User: How does this starting antibody Fv sit on its target, a bacterial phytase-like domain-containing protein?

Target: MKFFKSVAPILITSPTSFPSGIAVKTSSGTYWIKDNKRFKLVSDRAEQSWSFTTVLAEDSALSNIKVVGKLGFRDGTLIKNIADSKIYLISNNKRRQIVDPDSFAKYGLDRNKLIEVSDLESNMHDIGDPL

Starting design: VH: EVKLVESGGGLVKPGGSLKLSCAASGFNINDYIMSWVRQTADKRLEWVASIFPLGLIKYSGSVKGRFTISRDIARNILYLQMSSLRSEDTAMYYCARYENKEAYFDYWGQGTLVTVSA VL: DVVVTQTPLSLPVSLGDQASISCRSSQSLLFLNVKAPLEWYLQKPGQSPKLLIYKVSNRFSGVPDRFSGSGSGTDFTLKISRVEAEDLGVYYCFQSLRIPLTFGGGTKLEIK

Predicted structure:
Amino acid sequence: MKFFKSVAPILITSPTSFPSGIAVKTSSGTYWIKDNKRFKLVSDRAEQSWSFTTVLAEDSALSNIKVVGKLGFRDGTLIKNIADSKIYLISNNKRRQIVDPDSFAKYGLDRNKLIEVSDLESNMHDIGDPL
Amino acid sequence: EVKLVESGGGLVKPGGSLKLSCAASGFNINDYIMSWVRQTADKRLEWVASIFPLGLIKYSGSVKGRFTISRDIARNILYLQMSSLRSEDTAMYYCARYENKEAYFDYWGQGTLVTVSA
Amino acid sequence: DVVVTQTPLSLPVSLGDQASISCRSSQSLLFLNVKAPLEWYLQKPGQSPKLLIYKVSNRFSGVPDRFSGSGSGTDFTLKISRVEAEDLGVYYCFQSLRIPLTFGGGTKLEIK
């Protein structure tokens, strides 16, 4: 039985379509693909929260795939606003401040998965009820 | 290639209303934090309002409740509806694009002048 | 609110001089592992502001290396090592860490 090595990602050079569920990174941004439509990530930090399989392409490769929406931080993401050290859970597309220290244990949240953000990045999401 | 062109400024009496427009080209306004920044005659700059890619809106305290920022994504136009205008609202109003990733204003329009006087 | 204070308000220079502009914030902008989003803009007469420096010390694309930014916490400085005629105008520092976003009052760099 031969040993197989992992193969480095290859650049897709001439695609006519992309599978639903991957992200495509170009010079203009990162786009999540769904049903031959695309959603633009609002920032690199928001992209970080999704763990997509990401492929590289030119912007021209996406010319026939309509931008139909935006993606912010994934629901379930913990963010820390570096301006005031407040921690939020992104829940139902809203930022919910964690005010009760027991919430980490109660909801099984992992402090090691905090994404540090500016006040502007935090304000990508509306305020929800605190935790 | 990125261009921002403001319009709709003019002379208005106190208590009046005015709607500013900012036509954007070379990029999609819903991809960036789009902002209004104003400059008074003494050259002071004041941030007025921003609309975020996901639609959240923030206003400075000086205009909250009187001004409404909005956008028409299909036409790529940013708006500022100004109501209950006061003499201190007299300024050059700039439309500005905020680069979300690197955190700076990278493109500004030429401005449109709003004068509020009796 | 973060108040940002610039000094001097007017800075007369001769061409070739070094110029230094100070910016002080009412609250610390430096925070754990992240450079402050503190920027410098230049507005020449009849023009809109243009970015010079972001994140305290990073020169924006096309900005000459005679411009340098420094500082941390509450105290920040823009230096121009050798002023040229194209550098004349009004300089603004700006913080974008905390809403409301705030500008300094401006410093006019002008010929003596």

Model: All structures and binding changes here are computational predictions rather than observations. Numbering runs sequentially along each chain, and residues without a VH or VL label are the target's.

The antibody gathers around a short target helix. VH I33 and VH F52 cover L120 and M124, while VH Y98, VL I99 and VL L101 also meet L120. The backbone of VL CDR3 hydrogen-bonds to D119, and VH CDR2 extends toward V42 and K70. Salt bridges join VH D31 to K40 and K70, and VH K101 to D44.

User: What happens with VH I33G and VL L101M?

Model: The modelled interaction gets much weaker. Both original side chains rest against L120, and VH I33 also reaches M124. The mutant cannot be placed reliably, so its contacts are unknown. Glycine may leave a hollow over the helix, though the methionine could also contribute.

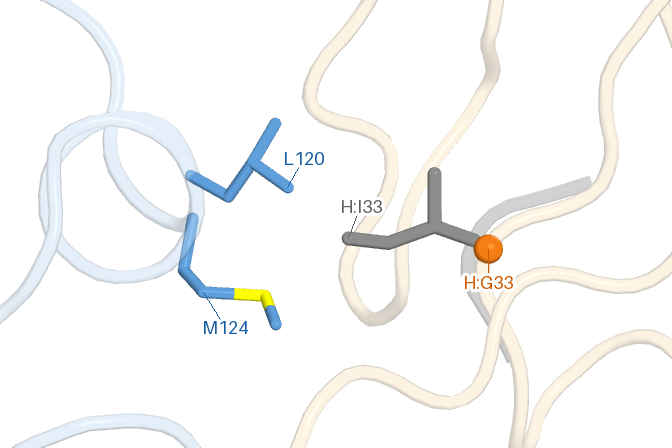
VH I33G is shown beside L120 and M124, with the old side chain gray, the new one orange and target residues blue. Here and below, any dashes link polar atoms that lie close in one sampled model; only those that persist from model to model count as bonds in the text.

User: And VH D31S with VH F52L?

Model: This pair is strongly disfavored by the calculation. Serine lacks the charge that pairs VH D31 with K40 and K70, and leucine is smaller than the ring lying across L120, N123 and M124. No trustworthy binding geometry emerges to show which change matters.

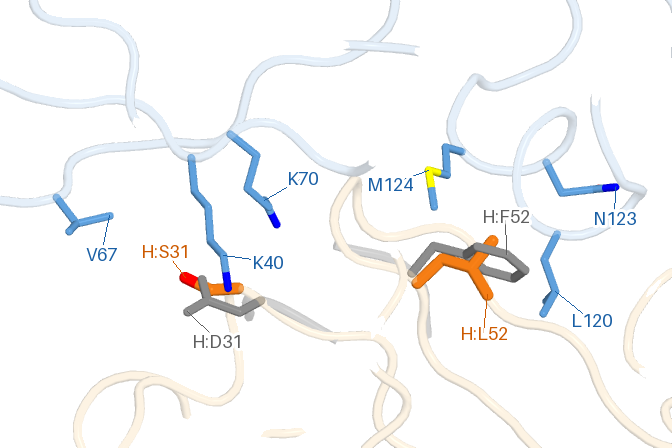
VH D31S and VH F52L appear with K40, K70, L120, N123 and M124.

User: What about VH N100D plus VH K101T?

Model: The modelled interface deteriorates sharply. VH N100 touches M124 and hydrogen-bonds to the V42 backbone, while VH K101 pairs with D44. The new arrangement is uncertain, but aspartate lacks asparagine's hydrogen-bond donor, and the two swaps make the loop more negative beside an acidic residue, probably a poor match.

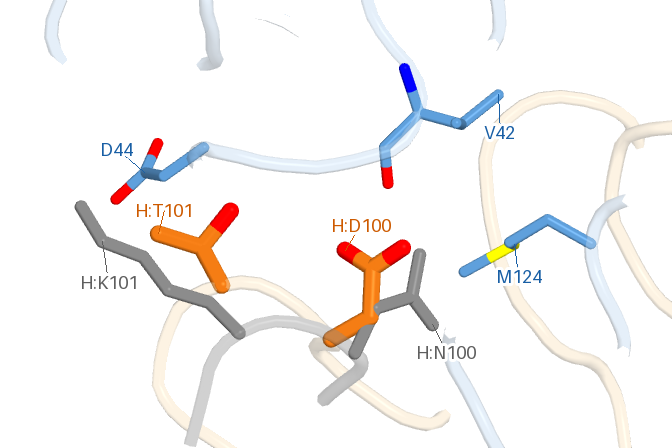
VH N100D and VH K101T are drawn near V42, D44 and M124.

User: How do VH N30W and VH L54W fare?

Model: They weaken the modelled interaction. Both original residues lie against K70, with VH L54 also meeting V42. Two tryptophans may be too bulky here, although the prediction is too unsure of their placement to show a clash.

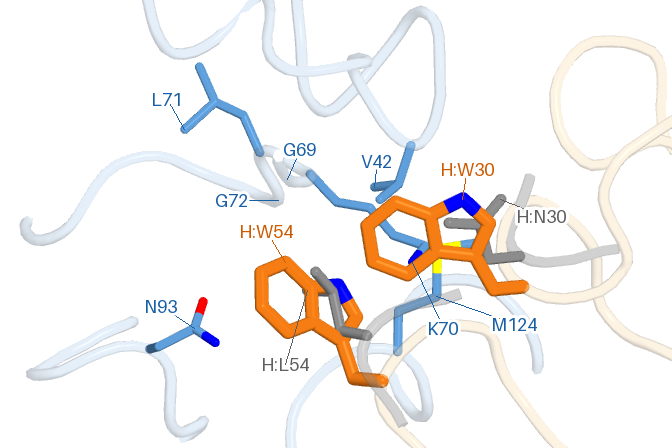
VH N30W and VH L54W are shown with V42, K70, G72 and M124.

User: What comes of VL S96W with VL L97P?

Model: A large deterioration of the modelled interface, with no dependable pose. VL S96 only grazes L120, so tryptophan adds considerable bulk near the helix. VL L97 contacts I82 and A83 and shares a backbone hydrogen bond with D119. Proline restricts the backbone and has no amide hydrogen, which could disrupt that pairing.

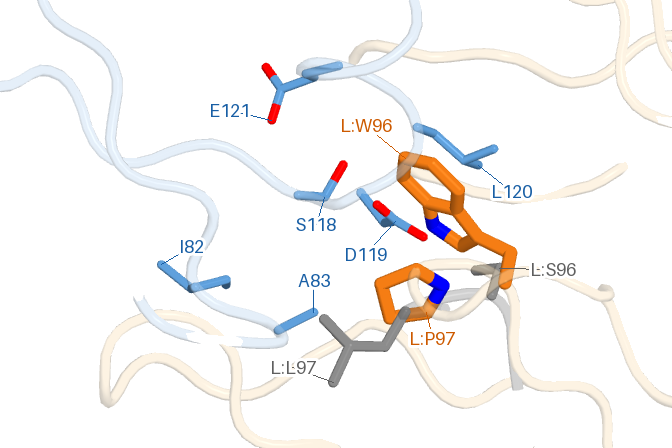
VL S96W and VL L97P appear alongside I82, A83, D119 and L120.

User: And VH F52M together with VL N33F?

Model: The calculation disfavors this mutant. A flexible chain replaces the VH ring on L120, N123 and M124, while a hydrophobic ring replaces the VL asparagine that brushes charged E116. Either could be costly, and the new contacts are unresolved.

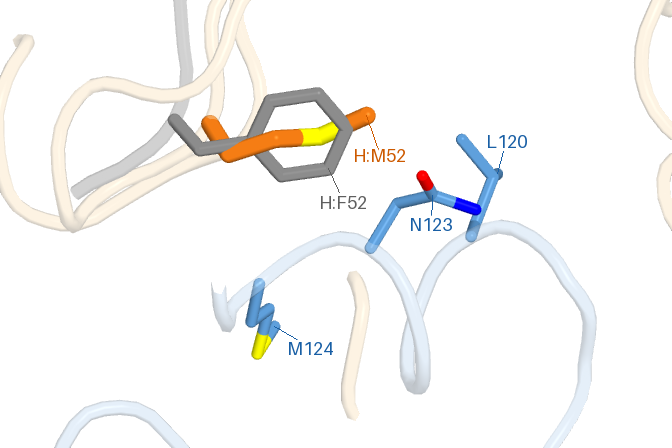
VH F52M is drawn with L120, N123 and M124.

User: What does VH F52L do alongside VH P53L?

Model: The modelled interaction gets stronger, and this mutant becomes the parent sequence for further swaps. VH L52 retains N123 and M124 but leaves L120. VH L53 keeps proline's contacts with V42 and M124 and adds a backbone hydrogen bond to K70. Nearby, VH N30 now hydrogen-bonds to K70 and VH L56 reaches H125, while VH D31 loses both salt bridges.

Removing proline plausibly lets the loop settle against K70. Since VH F52L also occurs in a strongly disfavored pair, its companion swap seems to matter, and those salt bridges appear dispensable here.

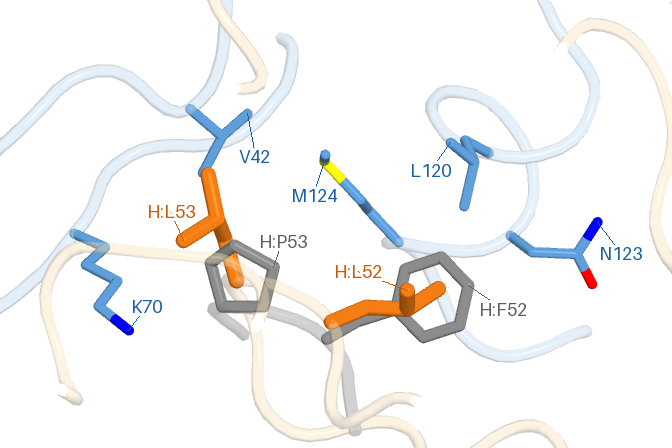
VH F52L and VH P53L are shown among V42, K70, L120, N123 and M124.

User: From that parent, what about VH L56H and VL L101R?

Model: The modelled interface deteriorates badly, leaving no reliable placement. VH L56 lies along M124, H125 and D126, and VL L101 sits on L120. Both replacements are more polar, and burying arginine's charge against L120 is a plausible penalty.

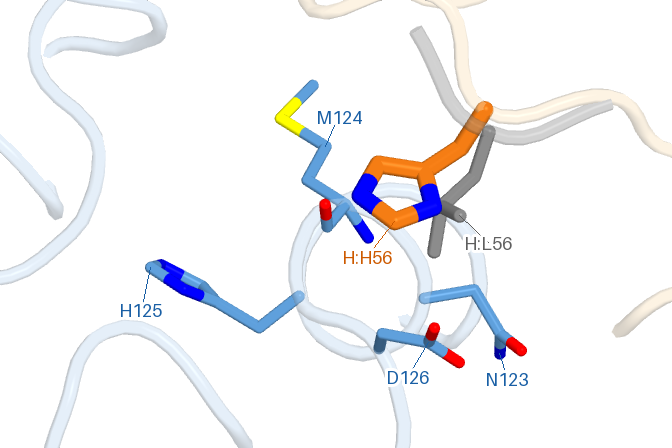
VH L56H appears next to N123, M124, H125 and D126.

User: How about VL F31R with VL L101Y?

Model: These swaps are heavily disfavored by the calculation. In the parent sequence, VL F31 covers I82, V117 and S118, a largely nonpolar patch that may suit arginine poorly. Tyrosine might also crowd L120 where VL L101 fits. Without a credible pose, both explanations remain inferences.

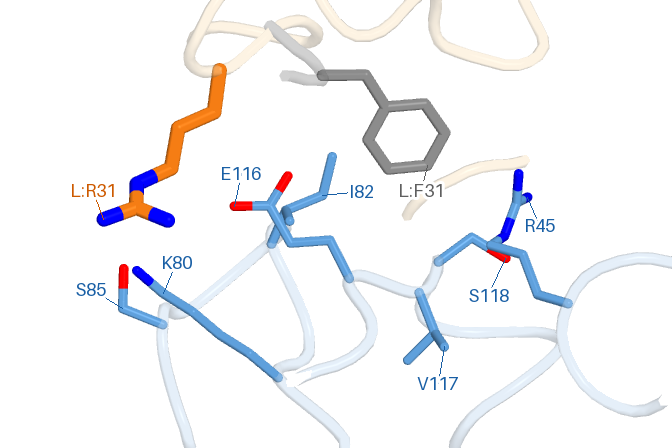
VL F31R is drawn near R45, I82, E116, V117 and S118.

User: And VH L54P plus VH K101R?

Model: The modelled interaction becomes far weaker. VH L54 spans V42, K70, M124 and H125, while VH K101 touches D44 and lies near the similarly charged K25. Proline could distort VH CDR2, but the mutant's geometry is uncertain and the swaps cannot be judged separately.

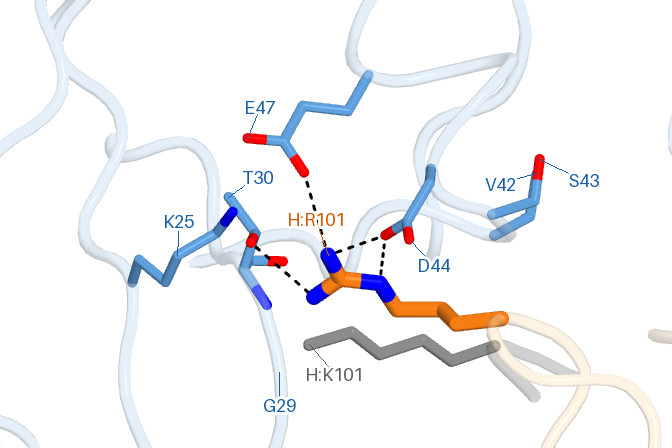
VH K101R is shown with K25, G29, V42 and D44.

User: What follows from VH L54S and VH L56S?

Model: The modelled interface deteriorates greatly. VH S54 touches M124 and hydrogen-bonds to its backbone, but gives up V42, K70 and H125. VH S56 merely skims N123 and D126, and VH L52 loses M124. Although VH L53 now leans on K70 and VH K101 regains its D44 salt bridge, these gains apparently cannot replace the surface two leucines cover.

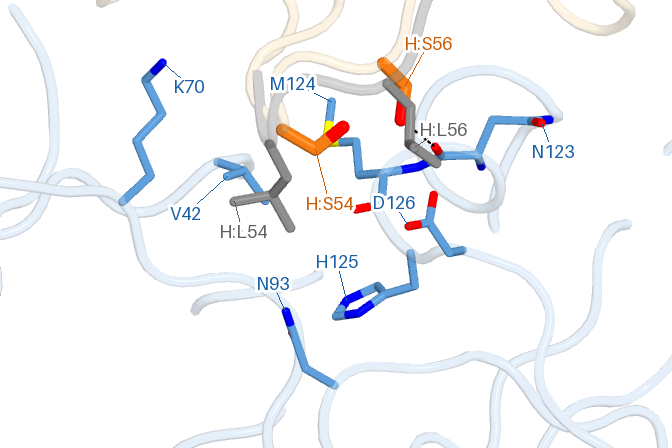
VH L54S and VH L56S appear with V42, K70, N123, M124, H125 and D126.

User: What about VH L54F with VL V34I?

Model: The modelled interaction is essentially unchanged, so the parent sequence stays. VH F54 keeps V42, K70 and M124, exchanging H125 for G72, and VL I34 turns a glancing touch on R45 into packing. Meanwhile VH L52 loses M124, VH L56 loses H125, and VH K58 moves clear of positively charged R95. Gains and losses may simply cancel.

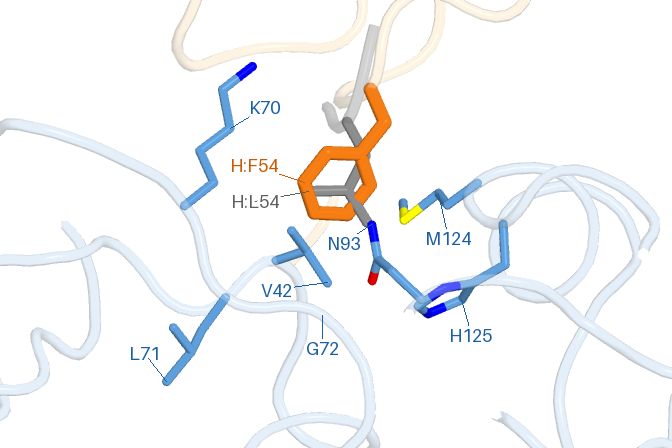
VH L54F is drawn among V42, K70, G72, M124 and H125.

User: And VH L54M with VL R98K?

Model: The modelled interface improves, and both swaps enter the parent sequence. VH M54 holds V42 and M124 and gains G72, leaving K70 and H125. VL K98 still touches A83 but lacks arginine's hydrogen bond to its backbone. VH L56 trades H125 for N123, VH L52 loses M124, and VH K58 moves away from R95. Flexible methionine may fit more comfortably, but the contacts do not clearly explain the gain.

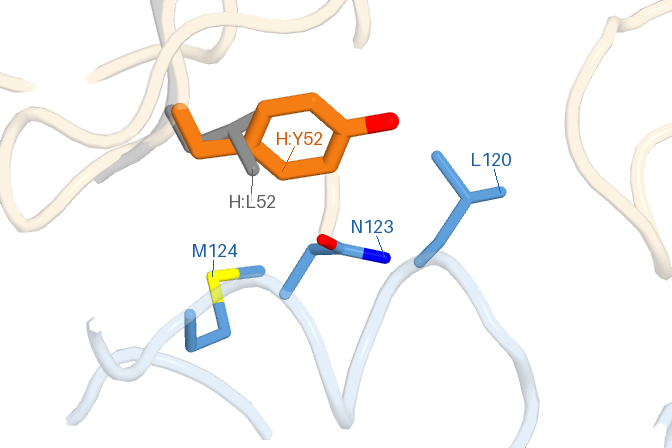
VH L52Y is shown beside L120, N123 and M124.

User: That answer concerns VH L54M and VL R98K. How do VH L52Y and VL S96D fare against the parent sequence that precedes those swaps?

Model: They are strongly disfavored by the calculation and are not kept. VH L52 rests on N123 and M124, and VL S96 lightly brushes S118 and L120. Tyrosine's hydroxyl or aspartate's charge may be hard to bury there, but no reliable pose settles it. The parent sequence therefore advances only through VH L54M and VL R98K.

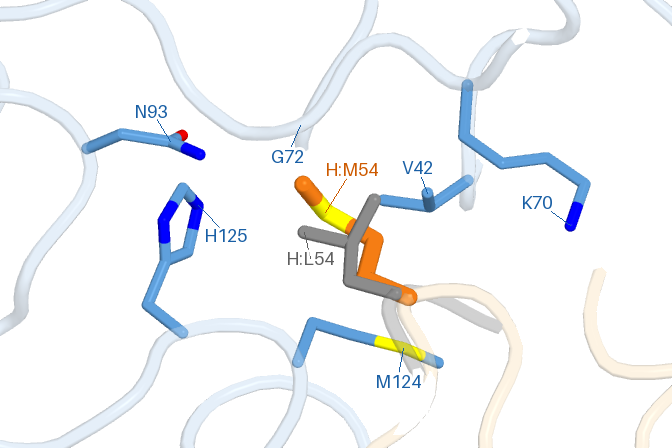
VH L54M appears near V42, K70, G72, M124 and H125.

User: With those two in place, what do VH K101R and VL F31W do?

Model: The calculation favors them, and both are kept. VL W31 preserves phenylalanine's contacts with R45, I82, V117 and S118, adding packing against E116 and a hydrogen bond to its backbone. Tryptophan suits this patch by combining a broad ring with a donor. VH R101 leaves D44 and the like charge of K25, meeting G29 and hydrogen-bonding to the S27 backbone. VH M54 also gains H125, though VH L56 loses N123 and VH K58 returns near R95. Neither swap earns sole credit, but arginine's acceptance here points toward VH L54P as the earlier problem.

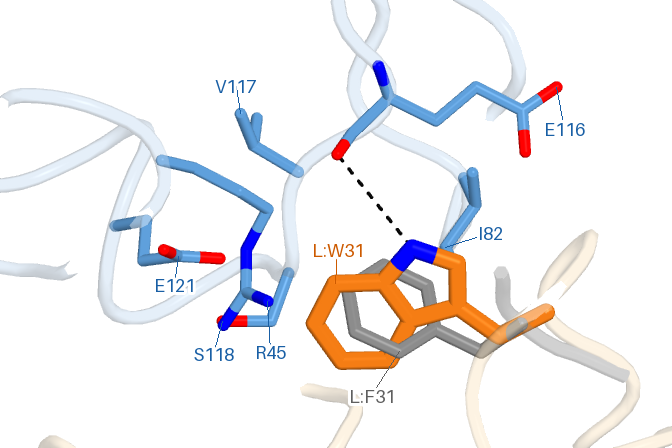
VL F31W is drawn with R45, I82, E116, V117 and S118.

User: Which design is best overall?

Model: It carries VH F52L, P53L, L54M and K101R, with VL F31W and R98K, and its modelled interaction is far stronger than the starting design's.

Final design: VH: EVKLVESGGGLVKPGGSLKLSCAASGFNINDYIMSWVRQTADKRLEWVASILLMGLIKYSGSVKGRFTISRDIARNILYLQMSSLRSEDTAMYYCARYENREAYFDYWGQGTLVTVSA VL: DVVVTQTPLSLPVSLGDQASISCRSSQSLLWLNVKAPLEWYLQKPGQSPKLLIYKVSNRFSGVPDRFSGSGSGTDFTLKISRVEAEDLGVYYCFQSLKIPLTFGGGTKLEIK

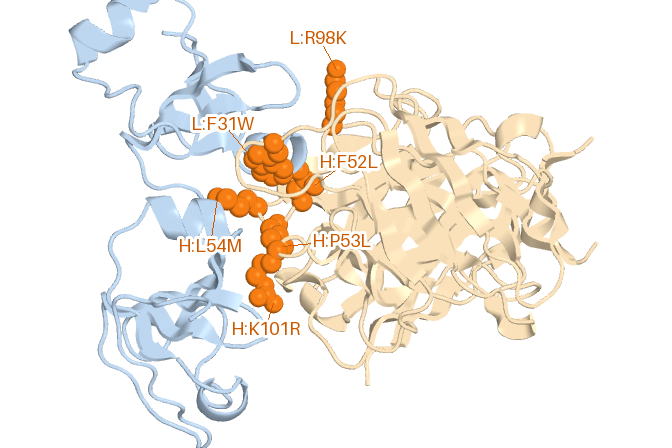
The whole final complex shows the target in pale blue and the binder in pale orange, with side chains that differ from the start as orange spheres.

User: What does this target want from a binder?

Model: The predictions favor nonpolar cover for L120, supplied by VH L52, VH Y98, VL I99 and VL L101, and for V42 and M124, supplied by VH L53 and VH M54. They favor an aromatic at VL position 31, over I82 and V117. Hydrogen bonds surround this packing: VL CDR3 to D119, VL W31 to E116, VH N30 and VH L53 to K70, VH N100 to V42, and VH R101 to S27.

Because the swaps come in pairs, individual warnings are tentative. The predictions disfavor mutants that shrink VH positions 33, 54 or 56 to tiny side chains, put proline at VH 54 or VL 97, or bring charge or large rings to VL 96 or VL 101, beside L120.